The target is a DUF2605 domain-containing protein from Synechococcales.

Target sequence: MGFSSPTPEPQSPGVLLDQLLGSLLDDFSSWFERGLLLLDHCPEAVMPQDQQLILRDHLVQARKELCAATSLRQAAPIPMALEMETLAPWHQLVLSVWNLSAALRRHGVALP

Starting nanobody, numbered sequentially along the chain: EVQLVESGGGLVQAGGSLRLSCVASGIDISSATMAWYRQPPGNERDWVATIYKEGAIYADSVKGRFTVSRDNAKNTLYLQMNSLEPEDTATYYCWDFKRMIWGQGTLVTVSS

The two are predicted to dock like this:
């Protein structure tokens, strides 16, 4: 357990996987939070309300999955692996958030 | 200004290989989170692979066949595609995950 700050030793596979997971979770967290914020400012003219509710539901579900993954990572002595059934939809959801952001900009909506 | 330019696409027979390149400017890709997406004809873009500083992750449909890598000296991202199938036919885009910037794409056509 003892950390030694001046020792650059641990580039073991477990450490590299944990660092990868940390970076991944941070990036997705930022995207999903942004998506929810964008929906809060999204007029019907840009995206119909039923489509907004669907996207919001997907973002909320993905954030629950992300929180669960973060909790397991903090609790586990061995880095957990995220399932591809989770990661692939997250990447598609990021694309959906980007599309929403672009549509809001085209319609001149002020974004926080 | 960040720019991404994809190249290396073309016509290839099923079972063949191609290597795609994405030359970046205005950004140091050595520690950037970069991704490959593809857009099959008549469909939306689908995630292919993401490379972090610590490693890479792949969609199930390409795992074991595709490898993403980078050449930091040339500031270039690569996608090595092996054992190509007709379902891999698409325009391939590289993407800067944090800056939300796409390249213009390079077309890959896999014939039977």
């Amino acid at each position: 357990m003892g950390f030694s700050s001046p020792t650059p030793e641990p580039q073991s596979p477990g450490v590299l996987l944990d660092q990868l997971l940390g970076s991944l979770l941070d990036d997705f967290s930022s995207w999903f939070e942004r998506g929810l914020l964008l929906l809060d400012h999204c007029p019907e003219a840009v995206m119909p309300q039923d489509q907004q509710l669907i996207l919001r539901d997907h973002l909320v579900q993905a954030r629950k999955e992300l929180c669960a993954a973060t909790s397991l990572r903090q609790a586990a002595p061995i880095p957990m692996a995220l399932e591809m059934e989770t990661l692939a939809p997250w990447h598609q959801l990021v694309l959906s958030v980007w599309n929403l952001s672009a549509a809001l900009r085209r319609h001149g909506v002020a974004l926080p | 200004e960040v720019q991404l330019v994809e190249s290396g696409g073309g016509l290839v027979q099923a079972g063949g290989s191609l290597r795609l390149s994405c030359v970046a400017s205005g950004i140091d890709i050595s520690s950037a989170t970069m991704a490959w997406y593809r857009q099959p004809p008549g469909n939306e873009r689908d995630w292919v692979a993401t490379i972090y500083k610590e490693g890479a992750i792949y969609a199930d449909s390409v795992k074991g066949r595709f490898t993403v890598s980078r050449d930091n000296a040339k500031n270039t991202l690569y996608l090595q595609m092996n054992s190509l199938e007709p379902e891999d036919t698409a325009t391939y885009y590289c993407w800067d995950f944090k800056r939300m910037i796409w390249g213009q794409g390079t077309l890959v056509t896999v014939s039977s």

All structures and outcomes described here come from computer predictions rather than experiments.

## Mutant 1: position 54

The first mutation, p.Glu54Gln, removes a charge from the nanobody's CDR2, where Glu54 only grazes the target's Gln19 and Leu20. It is predicted to be tolerated, with no real gain, so the starting design remains the baseline. Gln54 rests against target Leu20, but that contact apparently adds little.

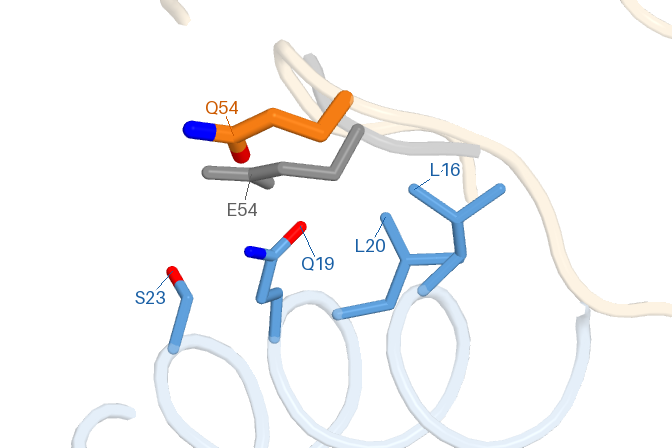
The p.Glu54Gln site near target Gln19 and Leu20, with the old side chain in gray, the new one in orange and target residues in blue. Here and below, any dashes link polar atoms that lie close in one sampled model; the description keeps to bonds found in a majority of the models.

## Mutant 2: positions 57 and 95

This mutant pairs p.Ile57Leu in CDR2 with p.Trp95Arg in CDR3. Ile57 lightly brushes target Leu24, Met84, Leu87 and His91, while Trp95 lies against target Trp31 and Val94.

The predicted effect is negative, and the baseline stands. The mutant cannot be placed reliably on the target. Putting a charge where an aromatic ring met hydrophobic residues is a plausible cause, though the change at 57 may contribute.

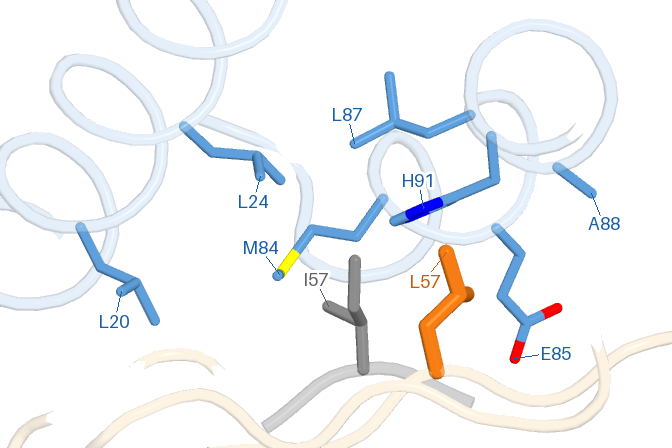
The p.Ile57Leu site beside target Leu24, Met84, Leu87 and His91.

## Mutant 3: positions 52 and 100

Next come p.Tyr52Val in CDR2 and p.Met100Glu in CDR3. Tyr52 touches the target's Leu20 and Leu24, and Met100 touches its Trp31 and Trp98.

The modelled interaction gets stronger, and both mutations enter the baseline. Val52 reaches the same leucines with a smaller side chain. Glu100 stays against target Trp98 while adding a hydrogen bond to Ser101 and a salt bridge to Arg105. Those polar contacts offer a likely explanation, although neither mutation is tested alone.

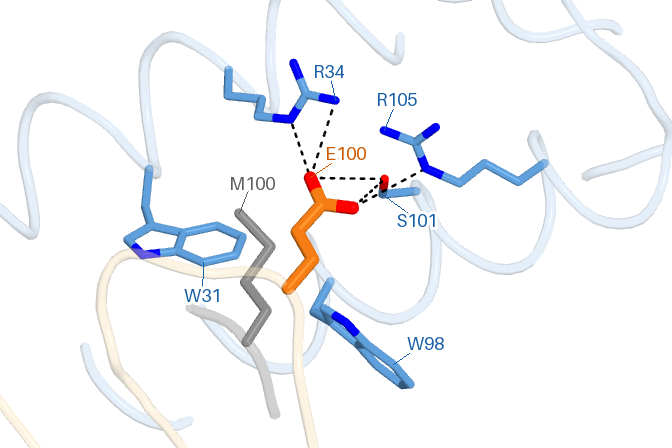
The p.Met100Glu site with target Trp31, Trp98, Ser101 and Arg105.

## Mutant 4: position 100

On its own, p.Glu100Trp puts a large aromatic ring in place of the glutamate that contacts target Trp98, Ser101 and Arg105. The mutation is predicted to be damaging, so Glu100 stays.

Trp100 spreads across target Trp31, Arg34, Val97, Trp98 and Ser101, and its backbone hydrogen-bonds to Trp98. However, the salt bridge and the hydrogen bond to Ser101 are gone. Near these arginines, a complementary charge seems worth more than extra covered surface.

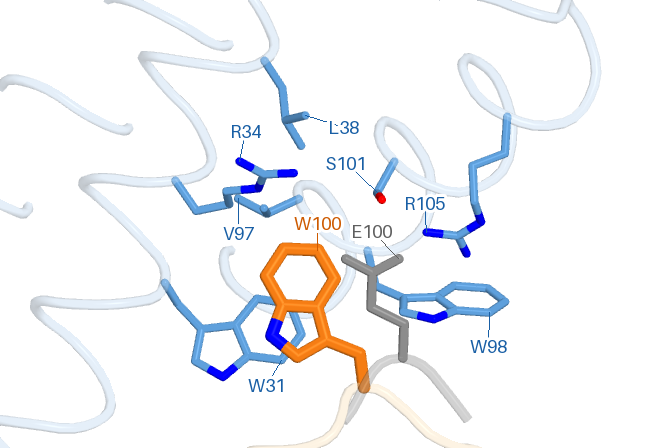
The p.Glu100Trp site among target Trp31, Arg34, Trp98, Ser101 and Arg105.

## Mutant 5: positions 54 and 58

Both p.Glu54Ile and p.Tyr58Ser fall in CDR2. In the current baseline, Glu54 touches target Pro8, and Tyr58 skims target Met84.

The predicted effect is neutral, and neither is kept. Ile54 settles against target Leu16, Gln19 and Leu20, while Ser58 is as marginal as the tyrosine. Position 54 again finds hydrophobic contact without a net benefit, suggesting that it contributes little.

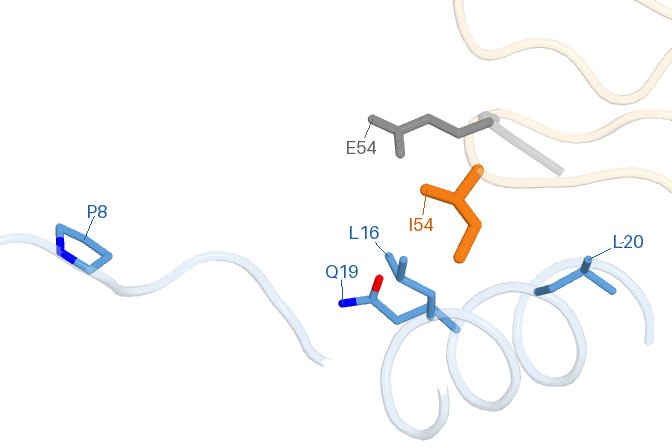
The p.Glu54Ile site with target Pro8, Leu16, Gln19 and Leu20.

## Mutant 6: positions 33 and 50

Here p.Thr33His in CDR1 accompanies p.Thr50Glu in CDR2. Thr33 hydrogen-bonds to target Asp27, and Thr50 to target His91.

Together they are predicted to be advantageous, and this becomes the baseline. Both hydrogen bonds survive, and His33 also leans against Asp27. The nanobody's framework adjusts: Tyr37 bonds to the side chain of target His91 instead of its backbone, and Asp46 gains a hydrogen bond to target Gln92 as Trp47 loses its backbone bond there. Binder Ile57 also meets target Leu24. The benefit may come from a better fit of this whole polar network.

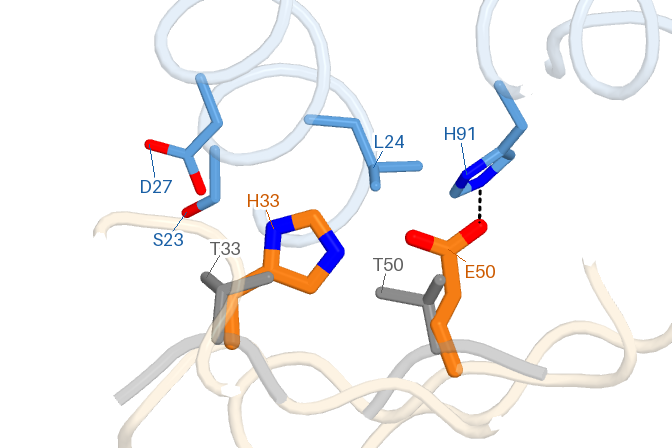
The p.Thr33His and p.Thr50Glu sites with target Asp27 and His91.

## Mutant 7: positions 58 and 99

Two conservative swaps follow, p.Tyr58Phe in CDR2 and p.Arg99Lys in CDR3. Tyr58 has only glancing contact with target Met84, as does Arg99 with target Trp31.

The pair is predicted to be tolerated, leaving the baseline unchanged. The replacements are just as peripheral, which probably explains why they matter so little.

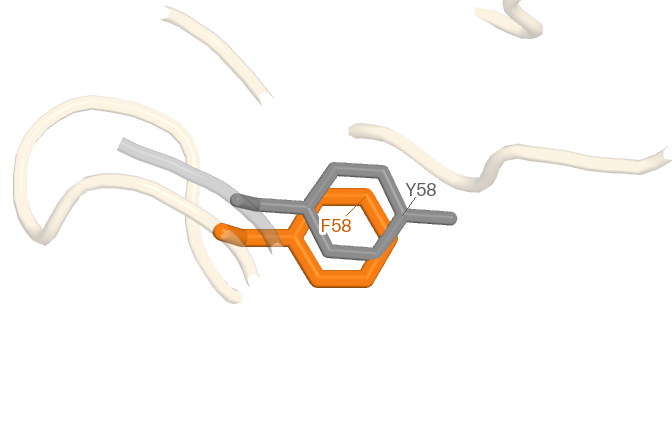
The p.Tyr58Phe site, with no target residue near enough to draw.

## Mutant 8: positions 50 and 97

The reversion p.Glu50Thr comes with p.Phe97Ile in CDR3. Glu50 hydrogen-bonds to target His91. Phe97 nestles among target Asp27, Phe28, Trp31, His91 and Val94, and its backbone hydrogen-bonds to Trp31.

The modelled interaction gets much weaker, and the mutant is dropped. Thr50 still bonds to His91, but Ile97 retains only the backbone bond. The framework bonds return to their earlier arrangement, and binder Ile57 leaves target Leu24. Losing the ring from its largely aromatic pocket is probably costly, though the reversion may share the blame.

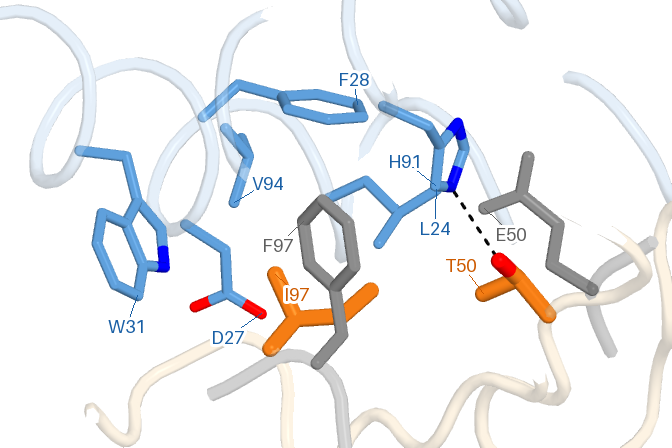
The p.Phe97Ile and p.Glu50Thr sites with target Asp27, Phe28, Trp31, His91 and Val94.

## Mutant 9: positions 33 and 100

This mutant combines p.His33Ser with p.Glu100Met. His33 sits against target Asp27 and hydrogen-bonds to it. Glu100 now forms salt bridges with target Arg34 and Arg105, alongside contacts with Trp31, Trp98 and Ser101.

The predicted effect is strongly negative, so the baseline holds. Ser33 keeps only the hydrogen bond, and Met100 keeps the tryptophan contacts but loses the arginines and Ser101. Binder Glu50 also ends up near target Asp27, another negative charge. Lost attraction and new repulsion could both contribute.

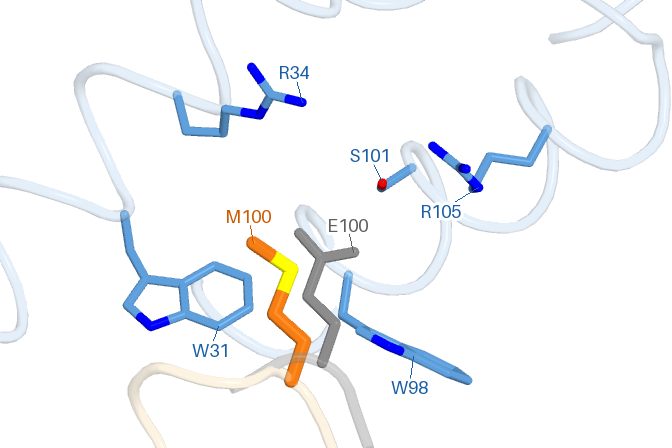
The p.Glu100Met site with target Trp31, Arg34, Trp98, Ser101 and Arg105.

## Mutant 10: positions 33 and 57

With p.His33Lys and p.Ile57Trp, the histidine at target Asp27 changes along with the isoleucine that now contacts target Leu20, Leu24, Met84 and Leu87.

This combination is predicted to be severely damaging and is set aside. No dependable model of the complex emerges. Tryptophan may be too bulky here, or lysine may disturb the polar network, but there are no reliable contacts to tell which.

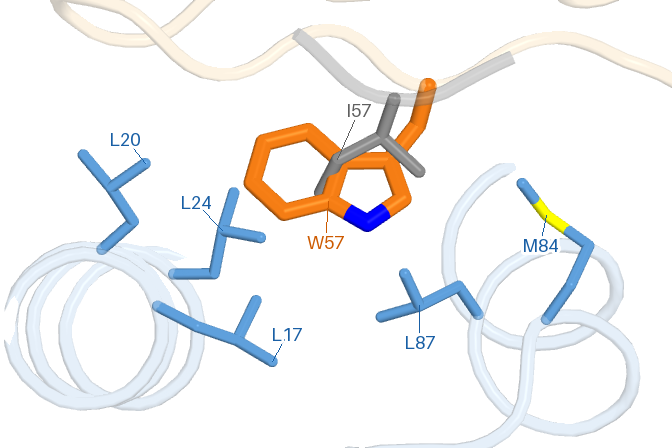
The p.Ile57Trp site near target Leu20, Leu24, Met84 and Leu87.

## Mutant 11: positions 55 and 97

In CDR2, p.Gly55Asn adds a side chain where glycine hardly reaches target Leu20. Alongside it, p.Phe97Val shrinks the residue in the pocket around target Phe28 and Trp31.

The modelled interaction becomes far weaker, and neither mutation is retained. Asn55 touches target Leu16 and Leu20 and hydrogen-bonds to the Leu16 backbone, while binder Ile57 loses target Leu24. Val97, like isoleucine before it, preserves only the backbone bond to Trp31. The vacated pocket is again the likely problem.

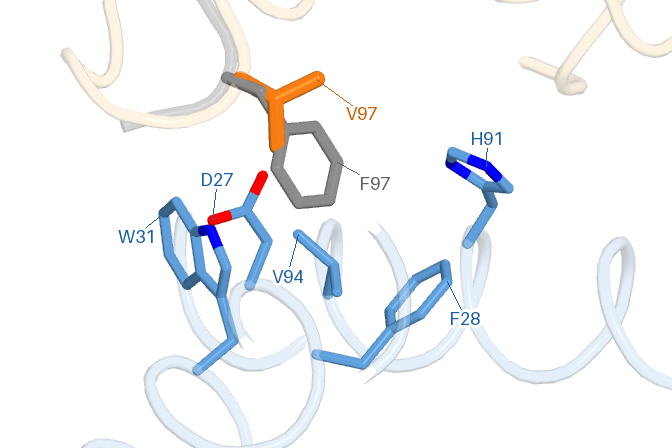
The p.Phe97Val site with target Asp27, Phe28, Trp31, His91 and Val94.

## Mutant 12: positions 50 and 57

The mutations p.Glu50Pro and p.Ile57Leu alter a hydrogen-bond partner of target His91 and the residue spanning target Leu20, Leu24, Met84 and Leu87.

Their predicted effect is heavily negative, leaving the baseline in place. Pro50 touches His91 without bonding to it, and Leu57 reaches only Leu87. Binder Lys98 also loses its salt bridge to target Asp27. Proline's rigid ring may distort the local backbone, although the leucine's share is unresolved.

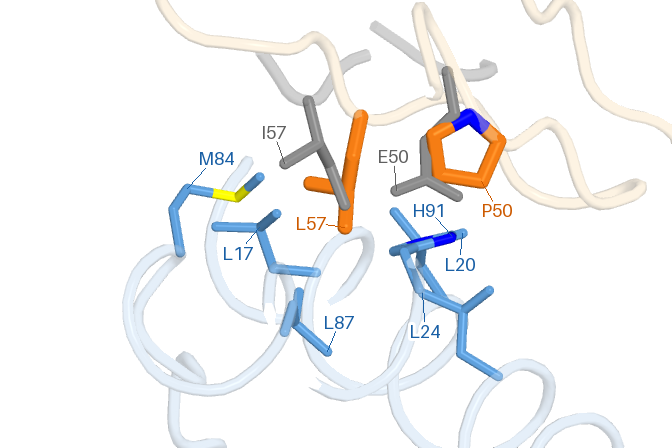
The p.Ile57Leu and p.Glu50Pro sites with target Leu20, Leu24, Met84, Leu87 and His91.

## Mutant 13: positions 33 and 53

Now p.His33Gln is paired with p.Lys53Arg in CDR2. His33 engages target Asp27, whereas Lys53 only just meets target Ser23.

The pair is predicted to be very damaging and is discarded. Gln33 reproduces the histidine's contacts, Arg53 finds no consistent partner, and binder Tyr37 loses its hydrogen bond to target His91. These modest differences do not readily explain so large a decline.

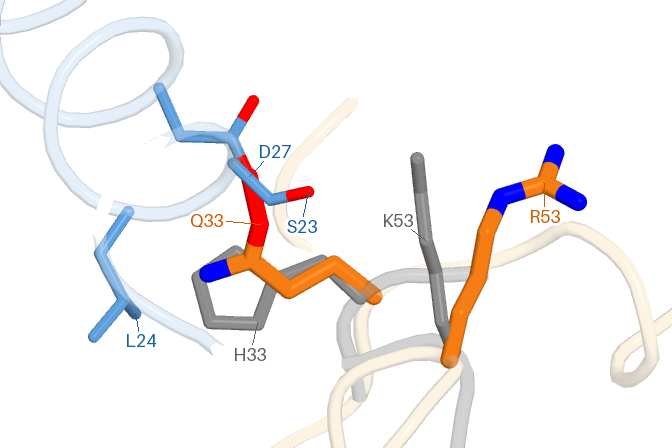
The p.His33Gln and p.Lys53Arg sites near target Ser23, Leu24 and Asp27, with the old binder superimposed on the new pose.

## Mutant 14: positions 33 and 57

Here p.His33Lys returns, this time with p.Ile57Phe. The outgoing histidine bonds to target Asp27, and the isoleucine lies on the hydrophobic patch between target Leu20 and Leu87.

The modelled interaction weakens sharply, so the baseline stays. Locally, the contacts look attractive: Lys33 forms a salt bridge with Asp27 and hydrogen-bonds to target Ser23, while Phe57 touches target Leu20, Leu21, Leu24 and Leu87. Yet binder Tyr37 and Asp46 lose their bonds to target His91 and Gln92, and binder Glu50 sits near the like-charged Asp27. Disruption of the wider network may outweigh the local gains.

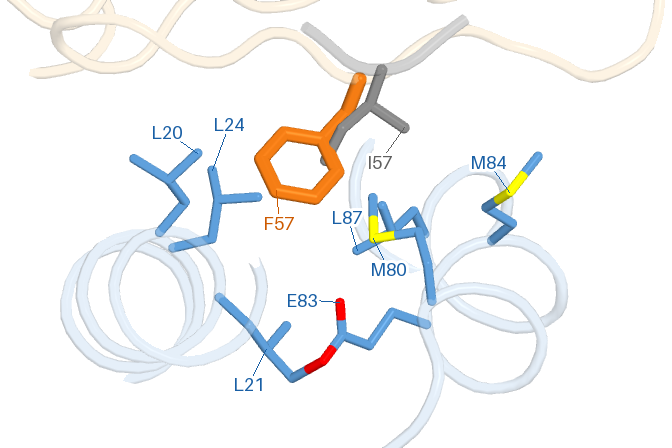
The p.Ile57Phe site among target Leu20, Leu21, Leu24, Met84 and Leu87.

## Mutant 15: position 97

The single mutation p.Phe97Asn puts a small polar group in place of the ring that contacts target Asp27, Phe28, Trp31, His91 and Val94. Its predicted effect is strongly negative, and Phe97 is retained.

The nanobody no longer has a convincing modelled position on the target. With nothing else changed, this is the clearest evidence for Phe97's importance, probably because asparagine can neither fill the pocket nor match its hydrophobic lining.

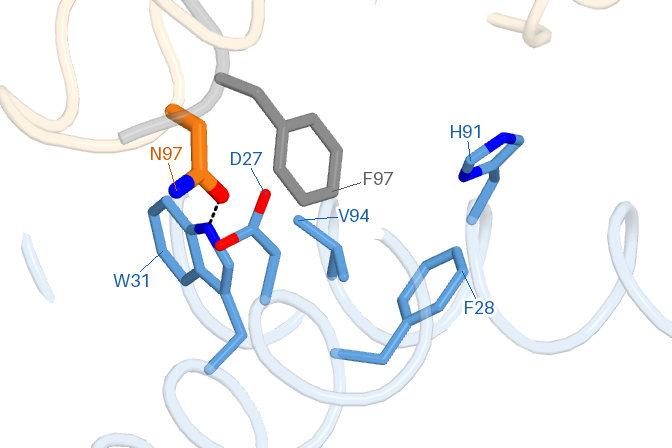
The p.Phe97Asn site with target Asp27, Phe28, Trp31, His91 and Val94.

## Mutant 16: position 55

The mutation p.Gly55Met introduces a long, flexible side chain where glycine makes only faint contact with target Leu20. It is predicted to be advantageous and joins the baseline.

Met55 lies across target Leu17, Leu20, Leu21 and Leu24. Its binder neighbours adjust: Lys53 gains Leu20, Val52 loses it, and Ile57 gives up Leu20 and Leu24. Methionine probably covers this greasy helical face better than they did. The earlier Asn55 is not a fair comparison, because that mutant also lacked Phe97.

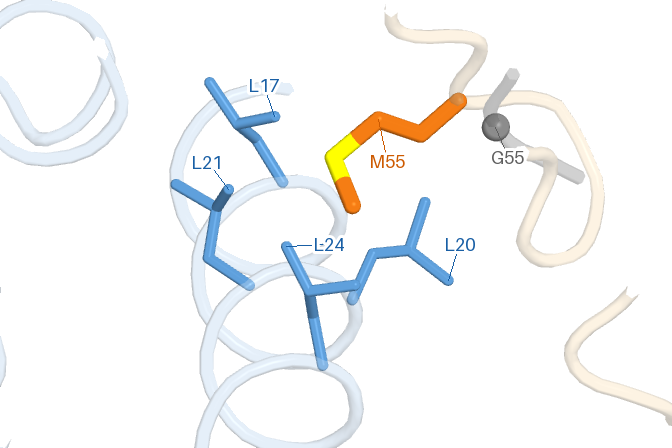
The p.Gly55Met site against target Leu17, Leu20, Leu21 and Leu24.

## Mutant 17: positions 97 and 100

In CDR3, p.Phe97Tyr adds a hydroxyl to the ring beside target Phe28 and Trp31, while p.Glu100Gln neutralizes the salt-bridge partner of target Arg105.

Small as they are, the changes are predicted to be highly damaging, and the baseline is kept. The complex cannot be modelled with confidence. A hydroxyl may fit the pocket poorly, and glutamine cannot form a salt bridge, so either or both could be responsible.

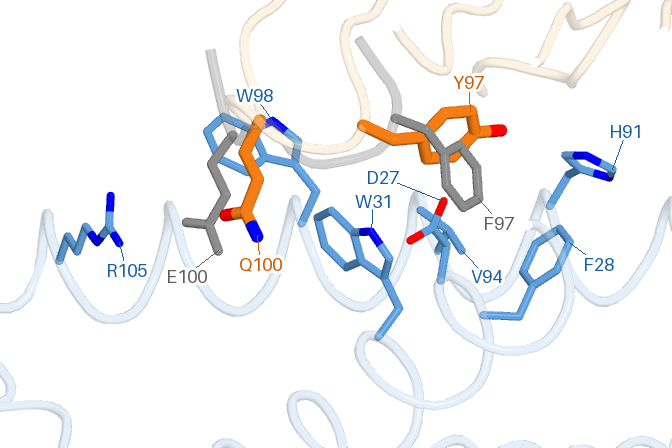
The p.Phe97Tyr and p.Glu100Gln sites with target Phe28, Trp31, Trp98 and Arg105.

## Mutant 18: positions 98 and 101

Also in CDR3 are p.Lys98Phe and p.Ile101Val. Lys98 forms a salt bridge with target Asp27, and Ile101 brushes target Trp98.

The modelled interaction gets weaker, and neither is adopted. Phe98 rests against Asp27 without offering a countercharge, and Val101 has no lasting target contact. Since Ile101 was already marginal, the lost salt bridge is the likelier cause.

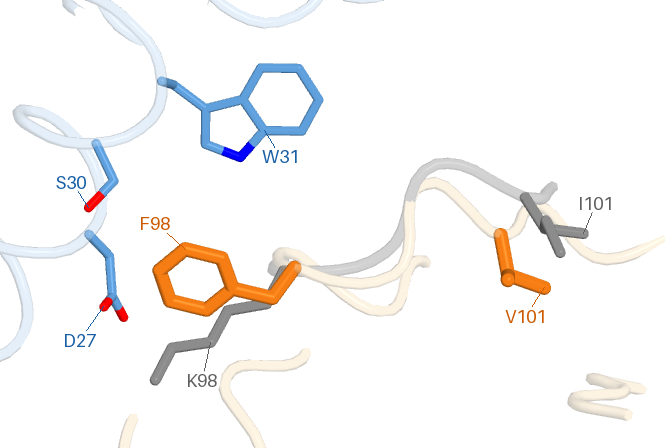
The p.Lys98Phe and p.Ile101Val sites near target Asp27, Ser30 and Trp31.

## What the predictions favor

The best design overall is mutant 16, carrying p.Thr33His, p.Thr50Glu, p.Tyr52Val, p.Gly55Met and p.Met100Glu. Its interface is confidently modelled, and its predicted interaction is much stronger than the starting design's.

Final sequence: EVQLVESGGGLVQAGGSLRLSCVASGIDISSAHMAWYRQPPGNERDWVAEIVKEMAIYADSVKGRFTVSRDNAKNTLYLQMNSLEPEDTATYYCWDFKREIWGQGTLVTVSS

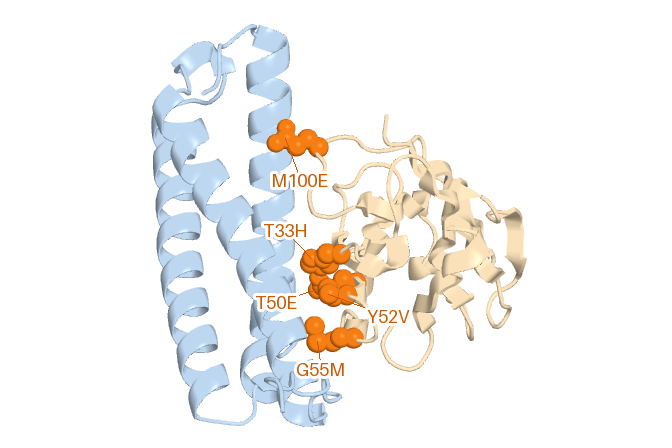
The final complex, with the target in pale blue, the binder in pale orange and side chains that differ from the start as orange spheres.

The predictions favor hydrophobic cover for the target's helical faces. Binder Phe97 fills the pocket around target Phe28, Trp31 and Val94, supported by binder Trp95 and Trp102 along target Trp31, Leu95 and Trp98. Binder Met55 covers the target's leucines from Leu17 to Leu24, and Ile57 meets target Leu87.

They also favor matched polar partners: an acid at binder position 100 for target Arg105, and binder Lys98 and His33 for target Asp27. Binder Glu50 and the framework residues Tyr37, Arg45, Asp46 and Trp47 supply hydrogen bonds to target His91 and Gln92. Binder positions 54, 58 and 99 appear tolerant of the substitutions tried.

The changes to avoid are replacing Phe97 and removing the charge at 100 or, less certainly, at 98. Mutants that replace His33, Glu50, Ile57 or Trp95 also fare poorly in the predictions, though always with a second mutation present. Extra contacts are unlikely to help when they cost a salt bridge or unsettle the hydrogen bonds around target His91.